# Editing a nanobody against an XRE family transcriptional regulator

A lone tryptophan is the most distinctive residue in this largely helical site on an XRE family transcriptional regulator from Aurantimonadaceae. The starting nanobody (VHH) meets that part of the target with CDR3, while CDR2 lies against the N-terminal helix and CDR1 contributes a salt bridge. All structures and binding effects described here are computed and await experimental confirmation.

Target sequence: MTAADVRQILAAACRTAGSAKAWAAANGCSPSYVAEVLAGTRDPGPKILDGLGVEKVVGYRRVTCPE

Starting nanobody: QVQLQESGGGLVQAGGSLRLSCAASERISDDTVMGWFRQGPGKEREFAAAIFLIVGYAYYADSVKGRFTISRDNDKNTVYLQMNSLKPDDTAVYYCAALPIRHRFRVSDESSYDYWGQGTQVTVSS

Structure prediction before any mutation:
């Protein structure tokens, strides 16, 4: 899953939350951080990935101890 | 209100293939994750596969990765689960489910899904 994929999913989550601001408030993110990620000027970080339920797909660290 | 109906289940020999279909009663918004869950005899219902309709990205449980493929048709009313190299352990009732993307969700967590089909039985004989 690419950063571009995450941005599209985030946009969908913001639409269903009613706004990027509403989504940001619900997920403990600043509205400006969410806006920068949506605009593509900043990469999505842990709070966005966790709020979207996708942290497992971007986190290589979760597979470094496979067994 | 979306209603989901699975089809394509049946009896198949080990090593065989089946394709399940999930028909939605109305057009599914791109802001939706479509998922397949399964419940084997005496087991809890478990995640099998999901697809983010907005981007076409698919998620798979480790137990089915490489053997199952989730996809959608171009008009987005139907989602498919192609099941190859079937094993007796794949015997289960398979459920289609829909997750309208929202504030917080997990694609592998059945509690995140709002809409469910009635299920279709898949039986894999040895």
């Amino acid at each position: 899953m690419t950063a571009a994929d995450v941005r599209q999913i985030l946009a969908a989550a913001c639409r269903t939350a009613g706004s990027a601001k509403a989504w940001a408030a619900a997920n403990g993110c600043s509205p400006s951080y969410v806006a920068e990620v949506l605009a593509g000027t900043r990469d999505p970080g842990p709070k966005i990935l966790d709020g979207l339920g996708v942290e497992k797909v971007v986190g290589y660290r979760r597979v470094t101890c496979p067994e | 209100q979306v209603q989901l109906q699975e089809s394509g289940g049946g009896l198949v020999q080990a090593g065989g293939s089946l394709r399940l279909s999930c028909a939605a009663s109305e057009r599914i918004s791109d802001d939706t994750v479509m998922g397949w869950f399964r419940q084997g005899p005496g087991k809890e219902r478990e995640f099998a596969a999901a697809i983010f309709l907005i981007v076409g990205y698919a998620y798979y449980a480790d137990s089915v990765k490489g053997r199952f493929t989730i996809s959608r048709d171009n008009d987005k009313n139907t989602v498919y689960l192609q099941m190859n190299s079937l094993k007796p352990d794949d015997t289960a009732v398979y459920y289609c489910a829909a997750l309208p993307i929202r504030h917080r969700f997990r694609v592998s967590d059945e509690s995140s899904y709002d809409y469910w089909g009635q299920g279709t039985q898949v039986t894999v004989s040895s």

Residues are numbered sequentially along each chain, without an antibody numbering scheme. Every edit is made to the binder, starting from the best design so far.

## 1. Val55His

The binder's Val55, in CDR2, rests against Asp5, Gln8 and Ile9 of the target's N-terminal helix. Val55His is likely to be highly detrimental to binding, relative to the starting design. The variant has no reliable bound arrangement, perhaps because a polar imidazole cannot fit where the compact valine sits. Valine stays.

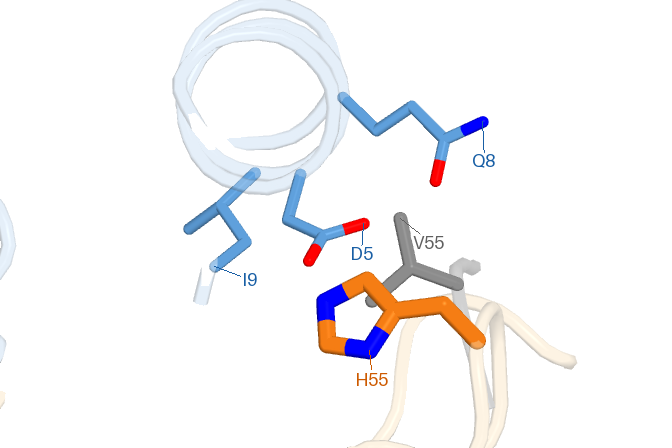
Val55His beside target Asp5, Gln8 and Ile9, with the old side chain in gray, the new one in orange and the target's residues in blue. Here and below, any dashes link polar atoms that lie close in one sampled model; the description keeps to bonds found in a majority of the models.

## 2. Phe105Tyr

In CDR3, the binder's Phe105 packs against target Leu52. As for Phe105Tyr, the binder is predicted to end up binding better. Tyrosine keeps the packing and adds a hydrogen bond to the Leu52 backbone, suggesting that this spot suits a ring with some polarity.

Nearby, binder Ile101 reaches target Ile9, and binder Arg104 forms a backbone hydrogen bond with target Gly51. The binder's His103 gives up its backbone hydrogen bonds to target Trp23 and Asn27 but now packs on the tryptophan. The edit is carried forward.

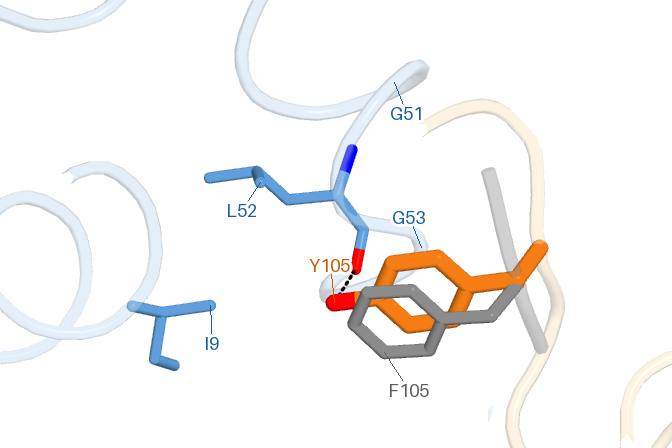
Phe105Tyr with target Ile9, Gly51, Leu52 and Gly53.

## 3. Ile101Phe

The binder's Ile101, also in CDR3, lies against target Ile9, Ala12 and Ala13 and makes a backbone hydrogen bond to Thr16. For the Ile101Phe variant, binding probably deteriorates. The ring touches Ile9, Ala12 and Thr16, but the Ala13 contact and the hydrogen bond are lost, and neighbouring CDR3 contacts rearrange. A bulkier side chain may keep the loop from settling close to the helix. Isoleucine is retained.

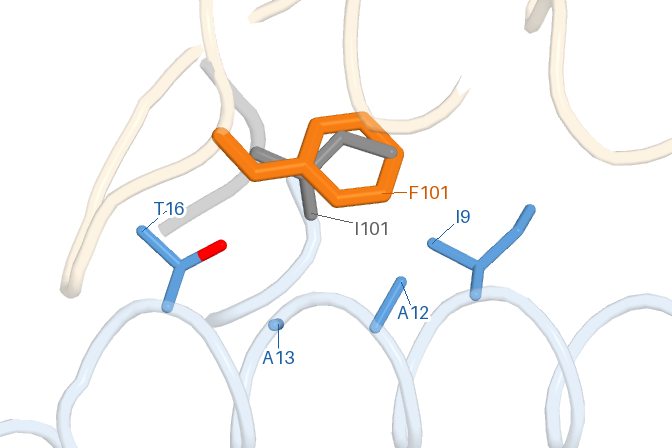
Ile101Phe with target Ile9, Ala12, Ala13 and Thr16.

## 4. Phe52Trp

The binder's Phe52, in CDR2, contacts target Met1 and Ile9. Given Phe52Trp, the variant is expected to surpass the best design so far in binding. The indole keeps both partners and also reaches target Val54, so its broader face probably covers this hydrophobic patch more fully.

Binder Tyr57 now touches target Val57, and His103 regains its backbone hydrogen bond to target Asn27, although the Ile101 and Arg104 contacts gained in trial 2 disappear. Trp52 joins Tyr105 in the design.

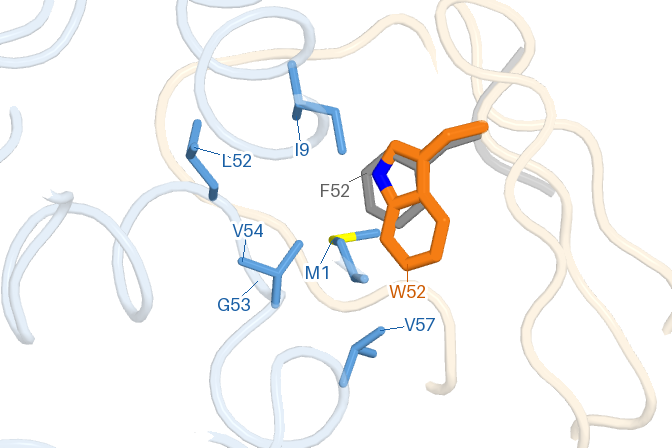
Phe52Trp with target Met1, Ile9, Leu52, Gly53, Val54 and Val57.

## 5. Tyr105His

The binder's Tyr105 packs on target Leu52 and hydrogen-bonds to its backbone. Tyr105His is predicted to improve binding, even though histidine only grazes target Leu52 and Gly53.

Binder Arg104 recovers its backbone hydrogen bond with target Gly51 while losing its salt bridge to Asp50, and His103 trades its hydrogen bond to target Asn27 for packing. These contacts do not clearly explain the gain. One possibility is that a smaller polar ring lets CDR3 settle more comfortably. His105 replaces Tyr105 and is carried forward with Trp52.

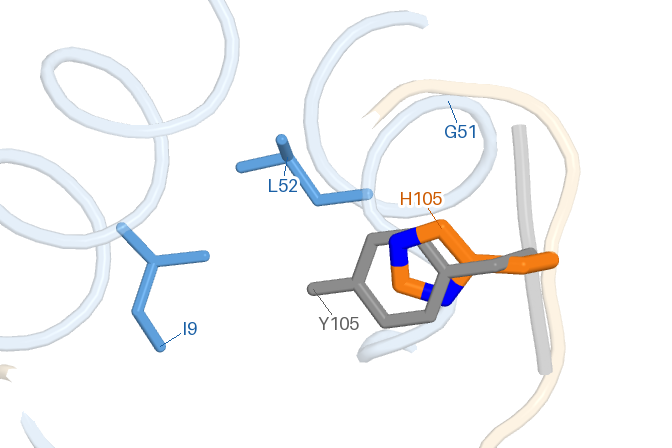
Tyr105His with target Ile9, Gly51 and Leu52.

## 6. Tyr59Phe

In the best design so far, Tyr59 of CDR2 leans on target Val57. Tyr59Phe sharply lowers the predicted affinity. Phenylalanine makes no lasting contact with the target, although it differs only by the missing hydroxyl. That group may help position the ring, but no hydrogen bond to the target accounts for the effect. The edit is dropped.

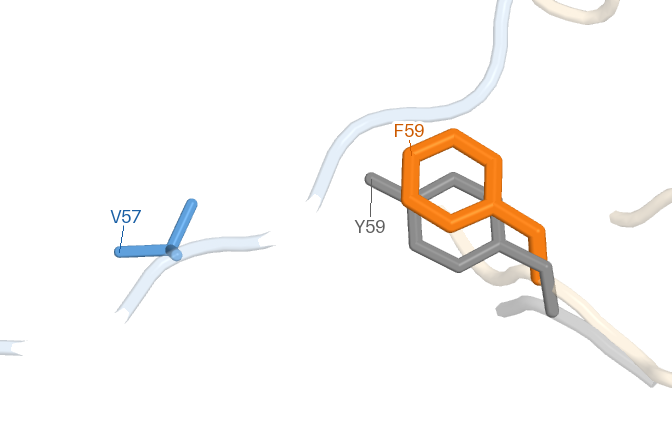
Tyr59Phe beside target Val57.

## 7. His103Leu

The binder's His103, in CDR3, packs against target Trp23, Ala26 and Asn27. His103Leu is likely to be very detrimental to binding, relative to the best design so far. Leucine keeps Trp23 and Ala26 but touches Ala17 in place of Asn27.

Binder His105 gains a hydrogen bond to the target's Leu52 backbone, while Arg104 loses its bond to target Gly51 and Ile54 leaves target Ile9. A flat, polar ring may suit a surface shared by tryptophan and asparagine better than an aliphatic group does. Histidine stays.

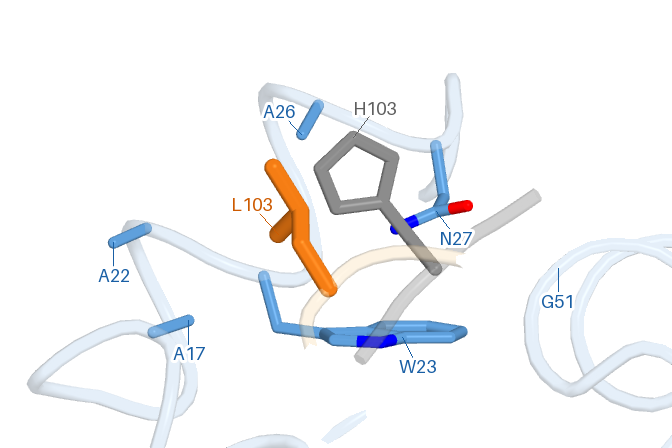
His103Leu with target Ala17, Ala22, Trp23, Ala26, Asn27 and Gly51.

## 8. Tyr59Asp

This trial returns to binder Tyr59 and its contact with target Val57. With Tyr59Asp, the binder is predicted to end up binding much worse. Aspartate has no stable contact with the target, plausibly because a short, charged side chain offers little to a hydrophobic valine. Tyrosine is kept.

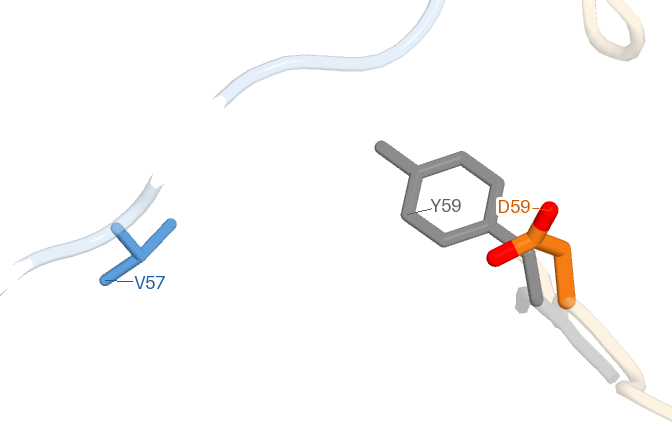
Tyr59Asp beside target Val57.

## 9. Val55Arg

Binder Val55 touches target Asp5 as well as Gln8 and Ile9, so its surroundings include a negative charge. For the Val55Arg variant, binding probably deteriorates severely. Arginine could in principle pair with the aspartate, but no dependable complex emerges. As with histidine, the likely difficulty is too much bulk close to the helix. The edit is discarded.

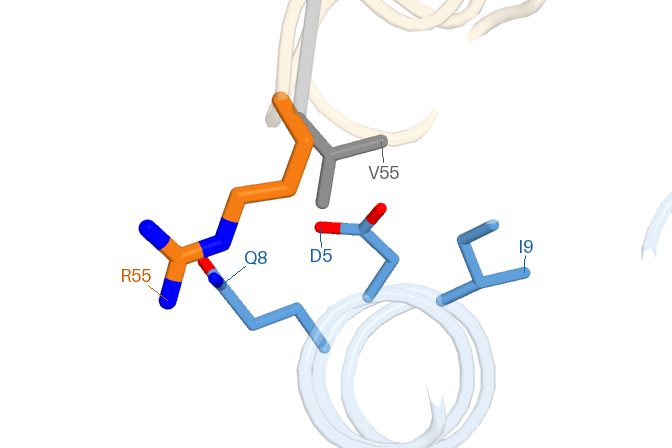
Val55Arg laid onto the earlier design's pose, with target Asp5, Gln8 and Ile9.

## 10. His103Pro

Binder His103 again supplies the packing on target Trp23, Ala26 and Asn27. Given His103Pro, the variant is expected to fall far short of the best design so far in binding. Proline packs on Thr16, Ala17 and Trp23 and makes a backbone hydrogen bond to the tryptophan, but leaves Ala26 and Asn27.

As with leucine, binder His105 bonds to the target's Leu52 backbone and Arg104 loses its bond to target Gly51. Both replacements shift toward Ala17 and away from Asn27, suggesting that touching Trp23 is insufficient without histidine's shape or polarity. His103 remains.

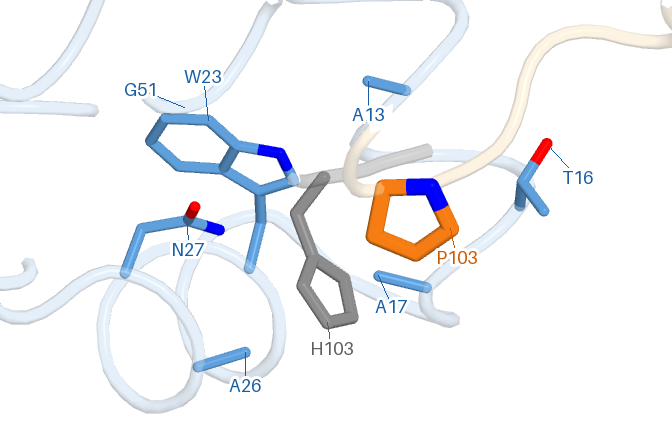
His103Pro with target Ala13, Thr16, Ala17, Trp23, Ala26, Asn27 and Gly51.

## 11. Tyr57Asp

The binder's Tyr57, in CDR2, lies against target Met1 and Val57. Tyr57Asp is predicted to impair binding greatly. The variant cannot be placed on the target with confidence. Exchanging an aromatic ring for a carboxylate probably removes cover from these hydrophobic residues and puts a charge beside them. Tyrosine is retained.

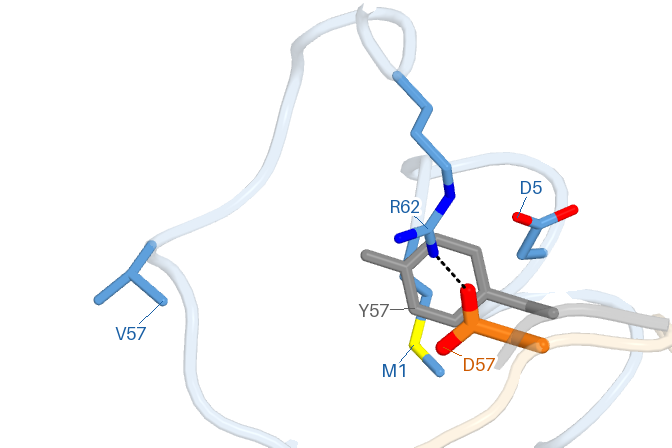
Tyr57Asp with target Met1, Asp5, Val57 and Arg62.

## 12. Ile101Tyr

In the best design so far, binder Ile101 packs on target Ile9, Ala12 and Ala13, with its backbone bonded to Thr16. Ile101Tyr causes a steep fall in computed affinity, and no convincing bound pose is found. Together with the phenylalanine result, this suggests too little room for an aromatic ring, with the hydroxyl perhaps adding the cost of burying a polar group. Isoleucine stays.

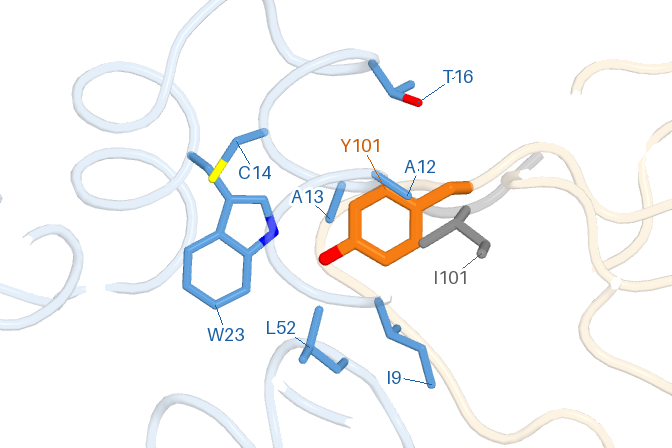
Ile101Tyr laid onto the earlier design's pose, with target Ile9, Ala12, Ala13, Cys14, Thr16, Trp23 and Leu52.

## 13. Tyr59Ser

Binder Tyr59 presents a hydroxyl-bearing ring to target Val57. Tyr59Ser is likely to be strongly detrimental to binding, relative to the best design so far. Serine holds no consistent target contact, and a new contact between binder Trp52 and target Gly53 does not compensate. A hydroxyl without the ring's reach appears inadequate. The edit is not kept.

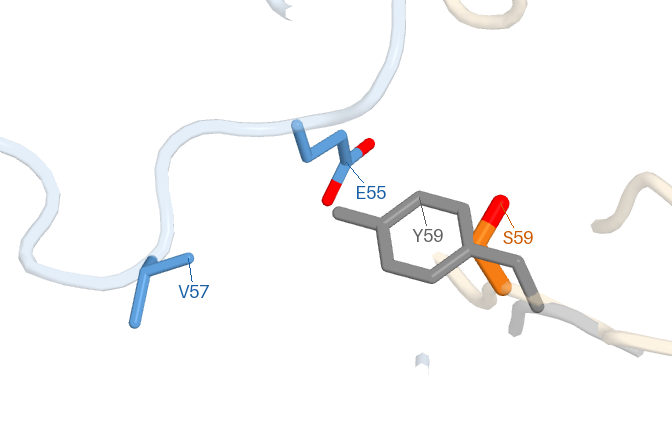
Tyr59Ser with target Glu55 and Val57.

## 14. Val55Ile

The binder's Val55 sets a small branched side chain against target Asp5, Gln8 and Ile9. As for Val55Ile, the modelled binder ends up binding far worse. Isoleucine keeps the same partners, but neighbouring binder Ile54 loses target Ile9, while Arg102 gains a contact with target Thr16.

These modest changes hardly explain so large an effect. Since histidine and arginine are also larger than valine, a tight limit on size is a reasonable inference. Valine remains.

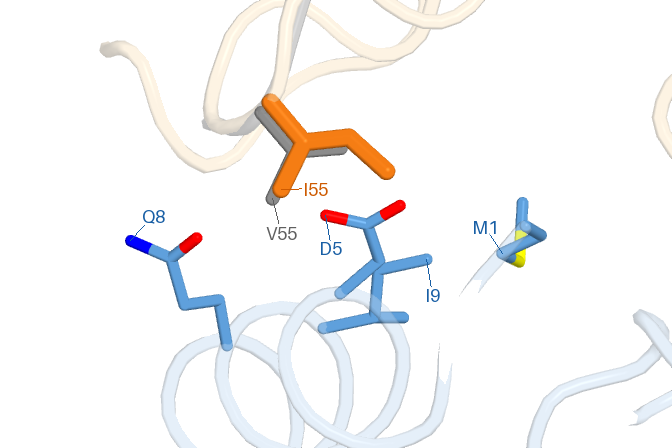
Val55Ile with target Met1, Asp5, Gln8 and Ile9.

## 15. Tyr59Trp

The ring of binder Tyr59 has target Val57 as its packing partner. For the Tyr59Trp variant, binding probably deteriorates drastically, and the complex has no trustworthy pose. Extra aromatic surface, helpful at binder position 52, may here crowd the interface or neighbouring CDR2 residues. The edit is set aside.

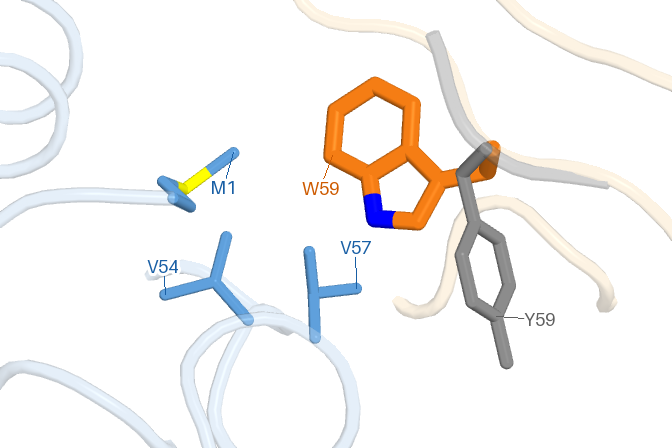
Tyr59Trp laid onto the earlier design's pose, with target Met1, Val54 and Val57.

## 16. Trp52Tyr

The binder's Trp52 now spans target Met1, Ile9, Val54 and Val57. Given Trp52Tyr, binding is expected to fall well below that of the best design so far. Tyrosine keeps Met1 and Ile9 but loses both valines. Binder Tyr59 picks up target Met1, and His103 loses target Ala26.

Tyrosine thus covers the same residues as phenylalanine does just before trial 4, supporting the inference that the indole's breadth matters. Tryptophan is kept.

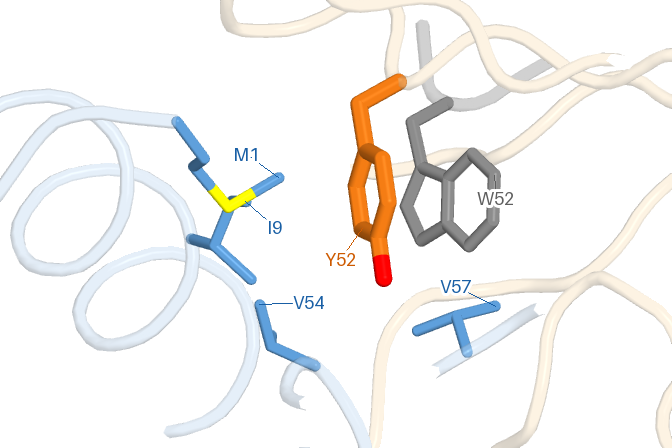
Trp52Tyr with target Met1, Ile9, Val54 and Val57.

## 17. Tyr59Leu

This edit exchanges binder Tyr59, which rests on target Val57, for an aliphatic residue. Tyr59Leu is predicted to impair binding severely. Leucine still packs on Val57, so that contact alone cannot explain the preference for tyrosine. Across the replacements tried, the position seems to need the ring and hydroxyl together, possibly to support CDR2 itself. Tyrosine stays.

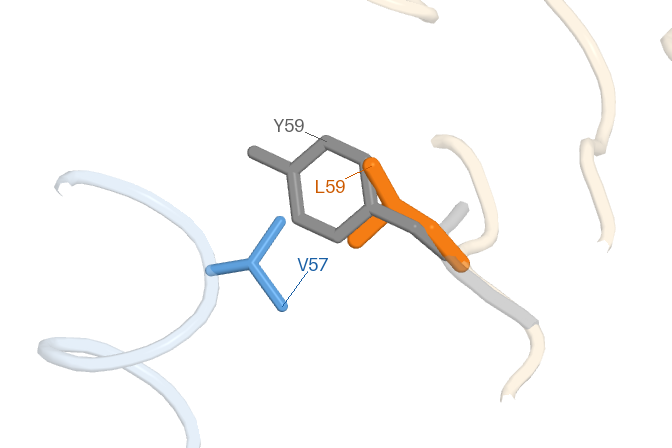
Tyr59Leu beside target Val57.

## The resulting design and what the target favors

The best design overall comes from trial 5 and carries Phe52Trp and Phe105His, the latter reached through tyrosine. It is predicted to bind far better than the starting nanobody, with a confidently modelled interface.

Final nanobody: QVQLQESGGGLVQAGGSLRLSCAASERISDDTVMGWFRQGPGKEREFAAAIWLIVGYAYYADSVKGRFTISRDNDKNTVYLQMNSLKPDDTAVYYCAALPIRHRHRVSDESSYDYWGQGTQVTVSS

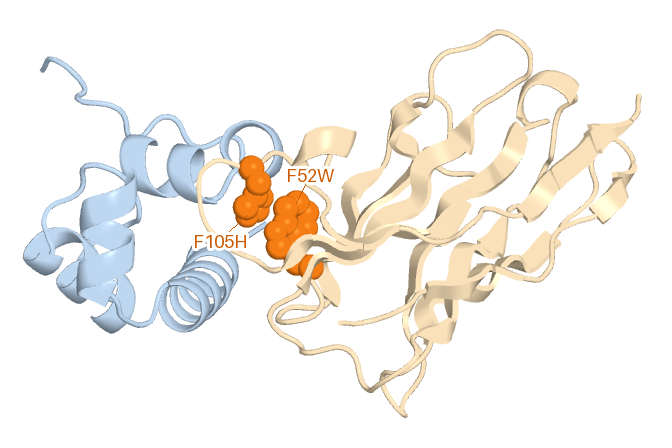
The whole final complex, with the target in pale blue, the binder in pale orange and the side chains that differ from the start as orange spheres.

On the target's hydrophobic patch of Met1, Ile9, Val54 and Val57, the predictions favor a broad tryptophan at binder position 52, accompanied by tyrosines at 57 and 59. Against the N-terminal helix they favor compact aliphatic residues, namely valine at binder position 55 and isoleucine at 101. In CDR3, histidine is preferred at 103, where it meets target Trp23, Ala26 and Asn27, and at 105, where close packing on target Leu52 appears dispensable.

Other contacts complete the modelled interface but are untested by edits. Binder Asp31 forms a salt bridge with target Arg15, and Ile54 packs on target Gln8 and Ile9. Binder Arg102, Arg104 and Arg106 make hydrogen bonds involving backbone atoms, with target Trp23, Ala26, Asp50 and Gly51 as partners.

The predictions argue against enlarging binder position 55, placing an aromatic ring at 101, shrinking the ring at 52, putting aspartate at 57, or using leucine or proline at 103. They also favor leaving Tyr59 intact, since even its closest analogue fares much worse.